# Changing a nanobody against an SCP2 sterol-binding domain

The target is an SCP2 sterol-binding domain-containing protein from an Acidimicrobiia bacterium.

Target sequence: MAVQFLSQEYVAAAQEALDGHAGFQGAIADKELALQFKVTEMPDGGDLAYYVNIADGAAAVGLGELEGSDVTVTNSYDTAVGISKGDLNTQMAFMTGKLKVSGEMAKLMLNIAAITELTNAMSGIETEY

Starting nanobody binder, numbered sequentially along its chain: QVKLEESGGGLVQAGGSLRLSCAASERSLSRSNMAWFRQAPGAEREFVAVINAIGGTTYYADSVKGRFTISRDNAKVTVYLQMNNLKREDTAVYFCAVFPPQPDKLFGFLFIYWGQGTQVTVSS

Predicted structure:
Amino acid sequence: MAVQFLSQEYVAAAQEALDGHAGFQGAIADKELALQFKVTEMPDGGDLAYYVNIADGAAAVGLGELEGSDVTVTNSYDTAVGISKGDLNTQMAFMTGKLKVSGEMAKLMLNIAAITELTNAMSGIETEY
Amino acid sequence: QVKLEESGGGLVQAGGSLRLSCAASERSLSRSNMAWFRQAPGAEREFVAVINAIGGTTYYADSVKGRFTISRDNAKVTVYLQMNNLKREDTAVYFCAVFPPQPDKLFGFLFIYWGQGTQVTVSS
Repeated sequence: MAVQFLSQEYVAAAQEALDGHAGFQGAIADKELALQFKVTEMPDGGDLAYYVNIADGAAAVGLGELEGSDVTVTNSYDTAVGISKGDLNTQMAFMTGKLKVSGEMAKLMLNIAAITELTNAMSGIETEY
Repeated sequence: QVKLEESGGGLVQAGGSLRLSCAASERSLSRSNMAWFRQAPGAEREFVAVINAIGGTTYYADSVKGRFTISRDNAKVTVYLQMNNLKREDTAVYFCAVFPPQPDKLFGFLFIYWGQGTQVTVSS
């Protein structure tokens, strides 16, 4: 059953998708990476934060802000929807300022294999917009 | 390491023309999308033009449509920007960007290579 994008149900589905993805689990075994996501201009106003924290051979997905995140990705809800649906190219979004990235970029680069598998696992979530 | 070598910038009178070139050092980038951006003093970097790897489809910022033409030479892994009827507001540092198509849906920004920039100055 499809879950509403960025709801509590979406976060739970993301956790299950990551836990059940063999490629992702293999890629994170010895990695540490704390990813913070900030989404502005939510449909009902205000902002939303969620995170993916990779440590100790596991990944935790949750709502809210981490203390001491490595990298923060910030975009509007509409931009997040476009990216999640595959309608908006993240390279163009970044180059045009619709998506902003701050923090330890080098740490992202060192973890590209885990990041690629994160994308693969997240793409399998049946999502309602 | 990937190197992008921009050339063709300089000083030109309003109404004049310039042709920018950007050559990538890696043949593995021959099937990448290629784009031009520009940044005027005190302004944010802005999109100018892009040419997609597949099909060669082009897209332009409104401010340059009809005056600028983006093209590519895949054998040389080179992108060009033909700039005609230049205006003073076209004065900026011009940057090329080279990026493979759809490398990662969520984190594609990790796969963008930027040039160092070439100055274009349009005088009256």

All structures here are computer models, and every binding outcome is predicted from them rather than measured.

## 1. What does F to W at position 99 do?

Predicted binding is greatly reduced. In the starting design, F99 in the binder's CDR3 loop rests against target Q91 and M95. The variant cannot be placed reliably on the target, perhaps because tryptophan's larger ring does not fit. The start remains the working design.

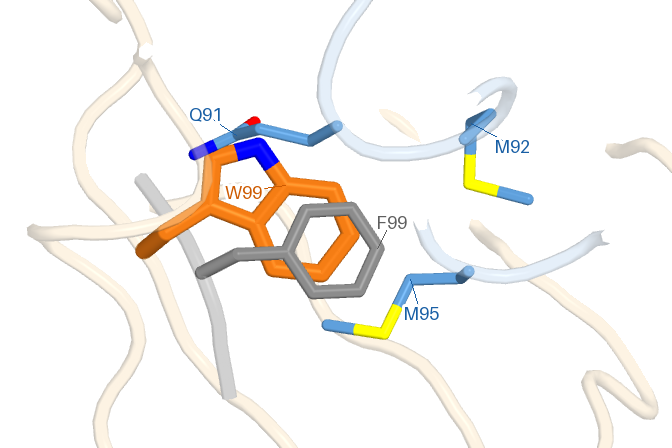
F to W at position 99 near target Q91, M92 and M95, with the old side chain gray, the new one orange and target residues blue. Each close-up shows one of several predicted models, with close polar atoms joined by dashes; the text counts only contacts that most of the models share.

## 2. What about K to H at position 105 with L to F at position 110?

This pair makes a far poorer predicted binder and is dropped. In CDR3, K105 hydrogen-bonds to the backbone of target S84, while L110 touches target L108, M109 and I115. The variant's contacts are uncertain. Histidine may lack lysine's reach, or phenylalanine may crowd its neighbors.

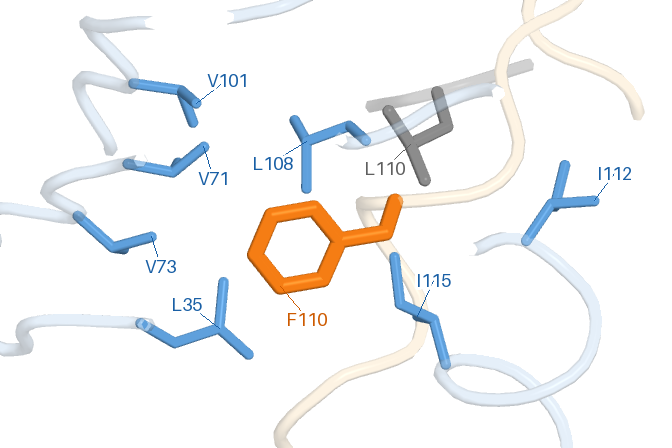
L to F at position 110, with target L108, I112 and I115.

## 3. How do K to L at position 105 and F to M at position 109 fare?

Predicted binding falls sharply, so neither is kept. Binder F109 sits among target F94, L99, V101 and L108, but the variant has no dependable placement. Methionine may fill that hydrophobic pocket less well, and leucine cannot make lysine's side-chain hydrogen bond. Either could be responsible.

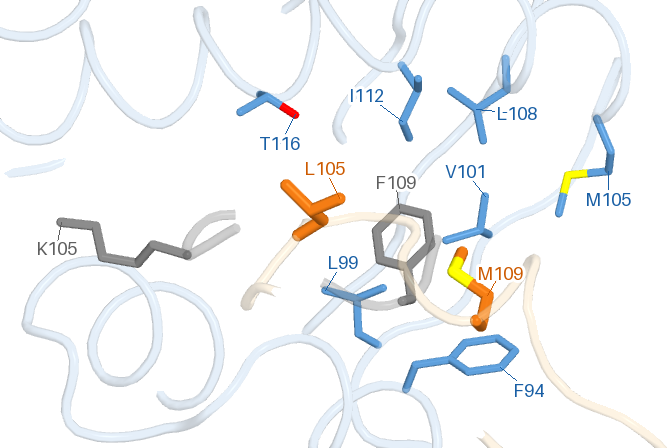
K to L at position 105 and F to M at position 109, with target F94, L99, V101 and L108.

## 4. What happens with D to L at position 104?

Predicted binding is improved, and L104 enters the working design. The CDR3 aspartate hydrogen-bonds to target T119, whereas leucine lies against target T116.

Nearby contacts shift too. Binder K105 gains a backbone hydrogen bond to target T90 and contact with T119. Binder L106 trades target T119 and M122 for target F37, and binder P103 leaves target Q91. Removing a charge may help the loop settle into this largely nonpolar site.

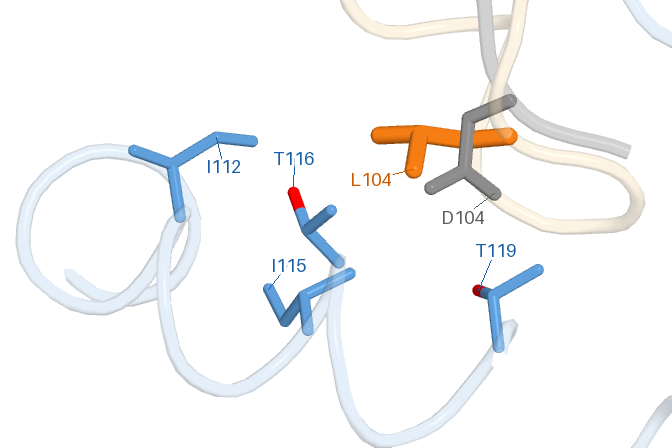
D to L at position 104, beside target I112, I115, T116 and T119.

## 5. Does G to A at position 108 matter?

It gives a better predicted binder and is carried forward. This CDR3 glycine only grazes target T90 and Q91, while alanine sits against both. The added methyl group probably fills a small gap, and it may also restrict the loop's flexibility.

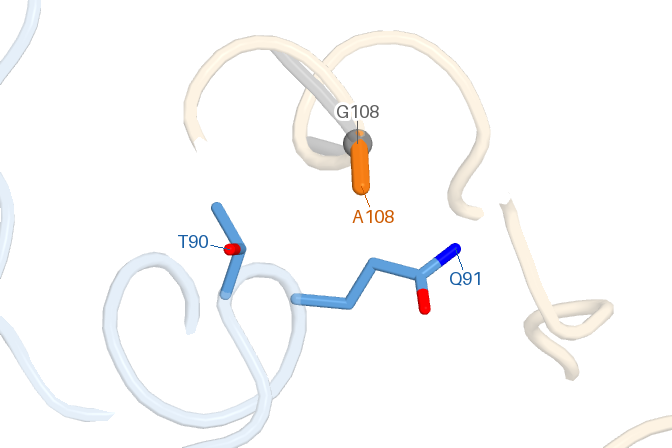
G to A at position 108, next to target T90 and Q91.

## 6. What comes of F to W at both positions 107 and 109?

Predicted binding is reduced, so both phenylalanines stay. Binder F107 contacts target F37, I115 and L118; W107 loses L118 and adds target L35, V73 and L108. Binder W109 keeps the same partners as F109, while binder F111 loses target M109. The larger rings may strain the fit of CDR3, a reminder that touching more residues need not help.

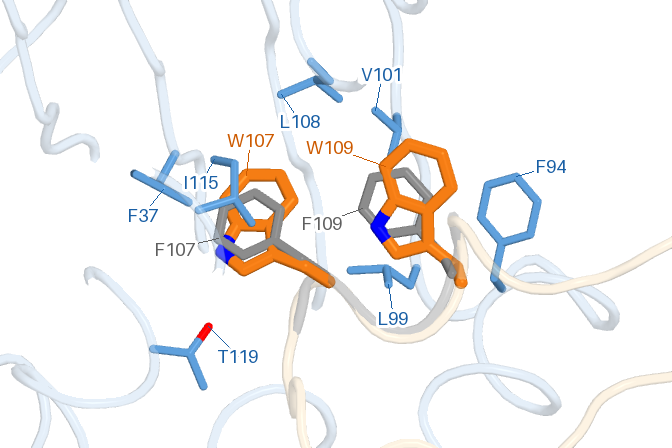
F to W at positions 107 and 109, among target F37, F94, L99, L108 and I115.

## 7. What about L to M at position 104 with K to N at position 105?

The result is a much poorer predicted binder, and it is set aside. Binder L104 contacts target T116, and binder K105 links target S84, T90 and T119. No trustworthy arrangement emerges for the variant. Asparagine may be too short to replace lysine, though methionine could also contribute.

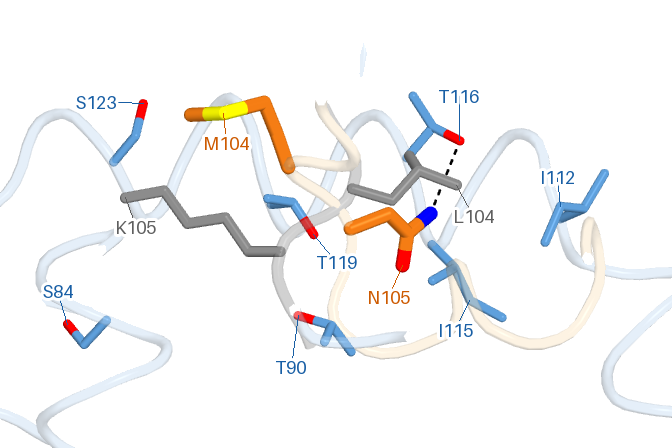
L to M at position 104 and K to N at position 105, with target S84, T90, T116 and T119.

## 8. How do F to Y at position 99 and L to I at position 106 fare?

Together they improve predicted binding, and both join the working design. Binder Y99 keeps target Q91 and M95 but gives up M92, which binder V50 now touches. Binder I106 retains target F37, V73 and L99 while losing I83.

Both changes roughly preserve size and may refine the fit. The contacts do not clearly explain the gain, and neither change can be credited alone.

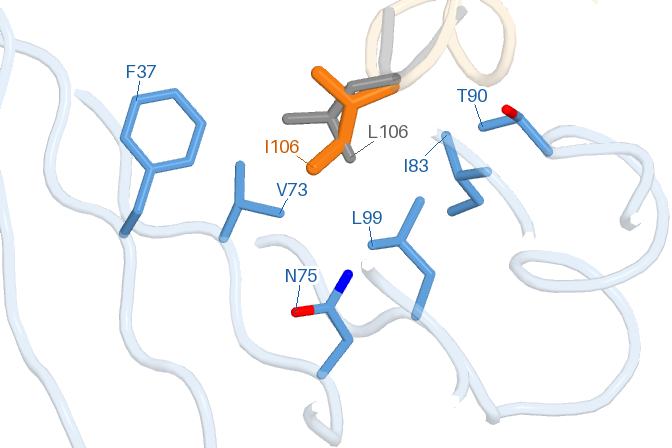
L to I at position 106, among target F37, V73, I83 and L99.

## 9. What do K to S at position 105 and F to E at position 109 do?

They greatly reduce predicted binding and are discarded. The variant has no convincing position on the target. Glutamate would bring a charge into the pocket that binder F109 fills, lined by target F94, L99, V101, M105 and L108. That is probably costly, although serine may also forfeit the bond to target S84.

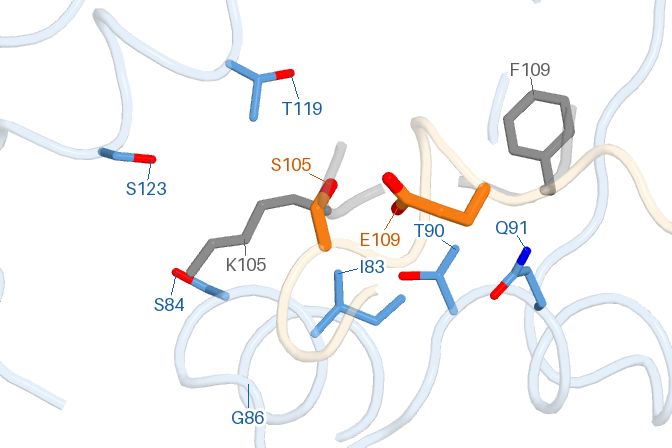
K to S at position 105 and F to E at position 109, overlaid on the working design's pose with target S84, T90 and T119.

## 10. What happens with I to N at position 106?

Predicted binding drops steeply, and I106 stays. Isoleucine nestles against target F37, V73 and L99, while the variant's placement is unresolved. Asparagine is similar in size but polar, so the likely problem is burying an amide among side chains that cannot hydrogen-bond to it.

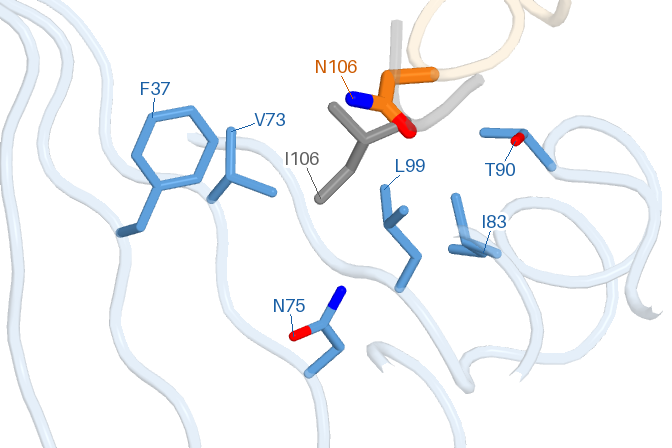
I to N at position 106, near target F37, V73, N75 and L99.

## 11. Does F to Y at position 111 matter?

Predicted binding is essentially unchanged, and the working design keeps F111. Either CDR3 residue makes a backbone hydrogen bond to target Q91 and leans on target M109. Tyrosine loses contact with target I112, but the added hydroxyl appears to be tolerated.

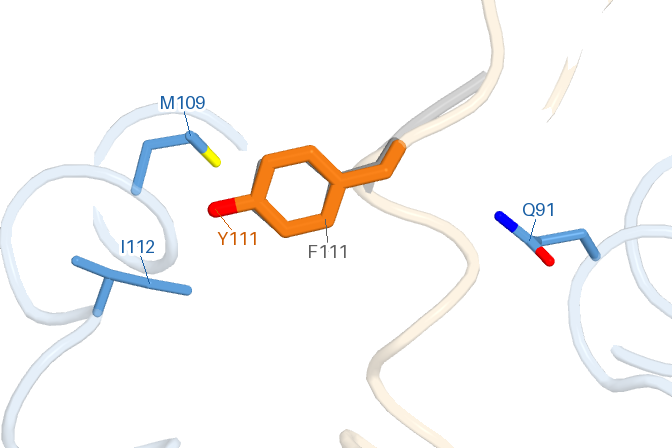
F to Y at position 111, with target Q91, M109 and I112.

## 12. What about F to V at position 111?

Valine makes a poorer predicted binder and is not adopted. The backbone hydrogen bond to target Q91 survives, but the contacts with target M109 and I112 disappear. Alongside the tyrosine result, this suggests that the position needs a side chain long enough to reach M109.

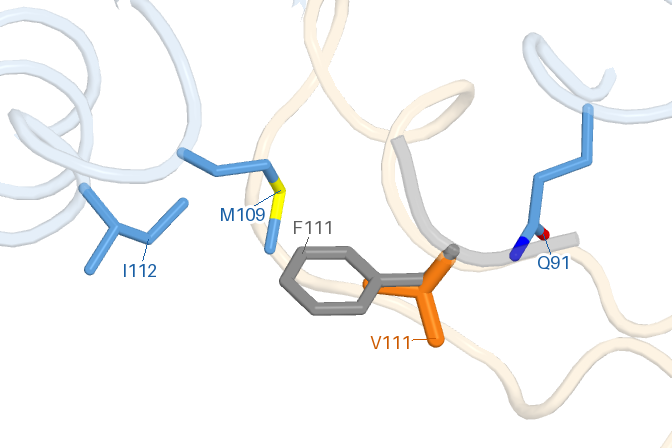
F to V at position 111, with target Q91, M109 and I112.

## 13. What does Y to P at position 99 do?

Predicted binding is greatly reduced, so Y99 remains. Its ring lies against target Q91 and M95, whereas the proline variant yields no reliable complex. Proline removes that aromatic surface and may distort the backbone beside binder P100, which hydrogen-bonds to target Q91.

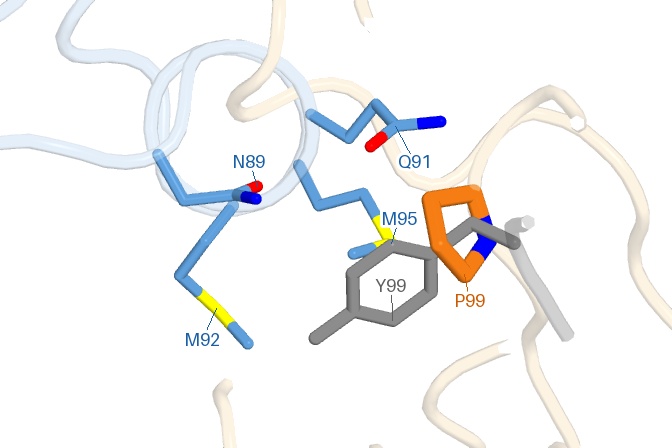
Y to P at position 99, overlaid on the working design's pose near target Q91, M92 and M95.

## 14. How does F to Y at position 107 fare?

This is a far poorer predicted binder, and F107 is retained. The phenylalanine is surrounded by target L35, F37, I115 and L118; where tyrosine would sit is unclear. Its hydroxyl probably lacks room or a polar partner here. The same change is neutral at binder position 111, showing how much the surroundings matter.

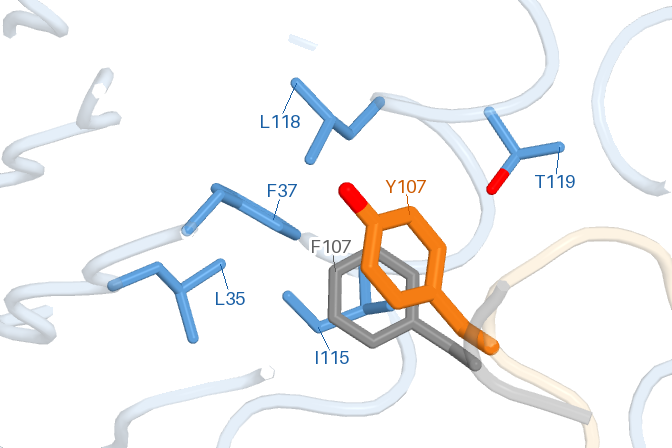
F to Y at position 107, among target L35, F37, I115 and L118.

## 15. What comes of K to S at position 105 with L to F at position 110?

A large loss in predicted binding rules the pair out. Binder K105 bonds to target S84 and T90, and binder L110 meets target L108 and M109, but the variant's contacts cannot be assigned. Serine may be too short or phenylalanine too bulky; neither is tested alone.

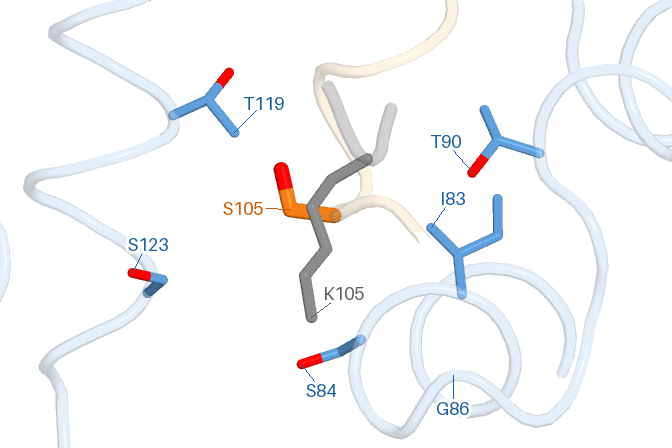
K to S at position 105, near target S84, T90 and T119.

## 16. Does V to I at position 50 matter?

Predicted binding is sharply reduced, and V50 stays. This CDR2 valine rests on target M92, yet the larger isoleucine only brushes it. The extra carbon may disturb local packing, though that small difference in contact hardly explains so large a loss.

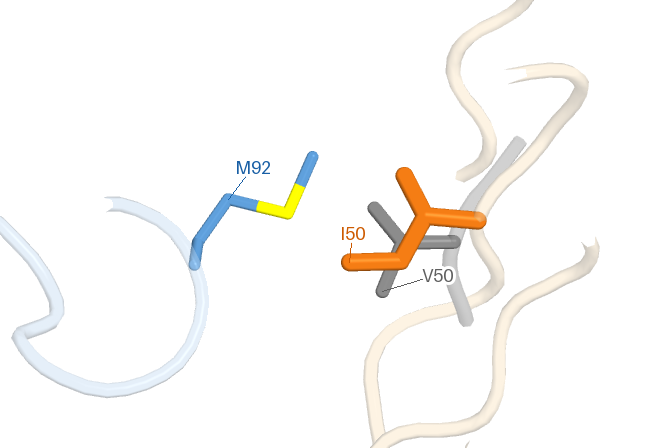
V to I at position 50, beside target M92.

## 17. What happens with Y to F at position 99 and I to S at position 106?

The variant is a much poorer predicted binder and is not kept. Binder Y99 touches target Q91 and M95, and binder I106 touches target F37, V73 and L99; the replacements cannot be located with confidence. Serine is the likelier cause, since earlier working designs carry F99 and polar asparagine at position 106 also fares badly.

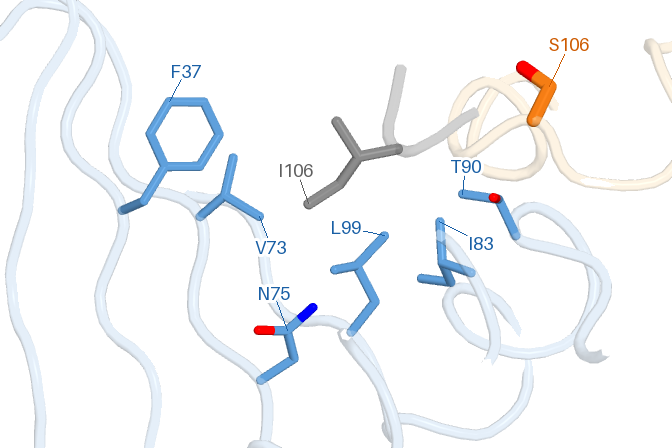
I to S at position 106, overlaid on the working design's pose near target F37, V73 and L99.

## What does this target want from a binder?

The best design is variant 8, a far better predicted binder than the start, with a confidently modeled interface. It carries F to Y at position 99, D to L at position 104, L to I at position 106 and G to A at position 108.

Final sequence: QVKLEESGGGLVQAGGSLRLSCAASERSLSRSNMAWFRQAPGAEREFVAVINAIGGTTYYADSVKGRFTISRDNAKVTVYLQMNNLKREDTAVYFCAVYPPQPLKIFAFLFIYWGQGTQVTVSS

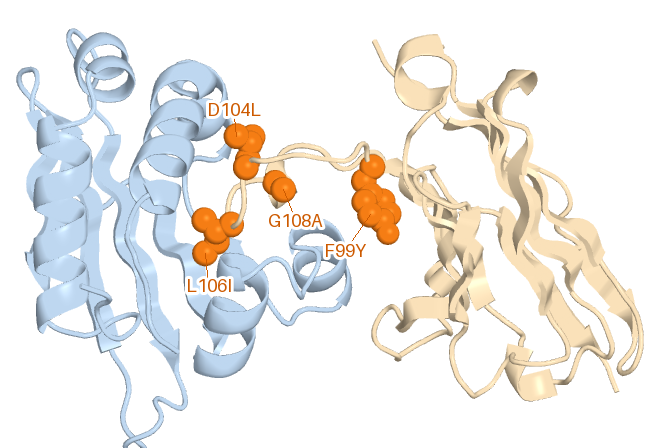
The final complex, with the target pale blue, the binder pale orange and side chains that differ from the start as orange spheres.

The predictions favor a mostly hydrophobic CDR3 with closely fitted side chains. Its core is I106, F107 and F109, which meet the nonpolar surface around target F37, F94, L99 and I115. Around that core, they favor leucine at binder position 104, alanine at 108, and phenylalanine or tyrosine at 99 and 111. Binder L110 and I112 add further packing, while V50 and framework residues F37, F47 and W114 cover target M92 and M95.

Hydrogen bonds tie binder P100 and F111 to target Q91, and binder K105 to target S84 and T90. Keeping that lysine looks prudent: every variant replacing it has much poorer predicted binding, though each also carries a second change.

The predictions argue against polar groups at binder positions 106 and 107, tryptophan or proline at 99, valine at 111 and isoleucine at 50. With less certainty, because the changes come in pairs, they also discourage a charge at 109 and extra bulk at 107, 109 and 110.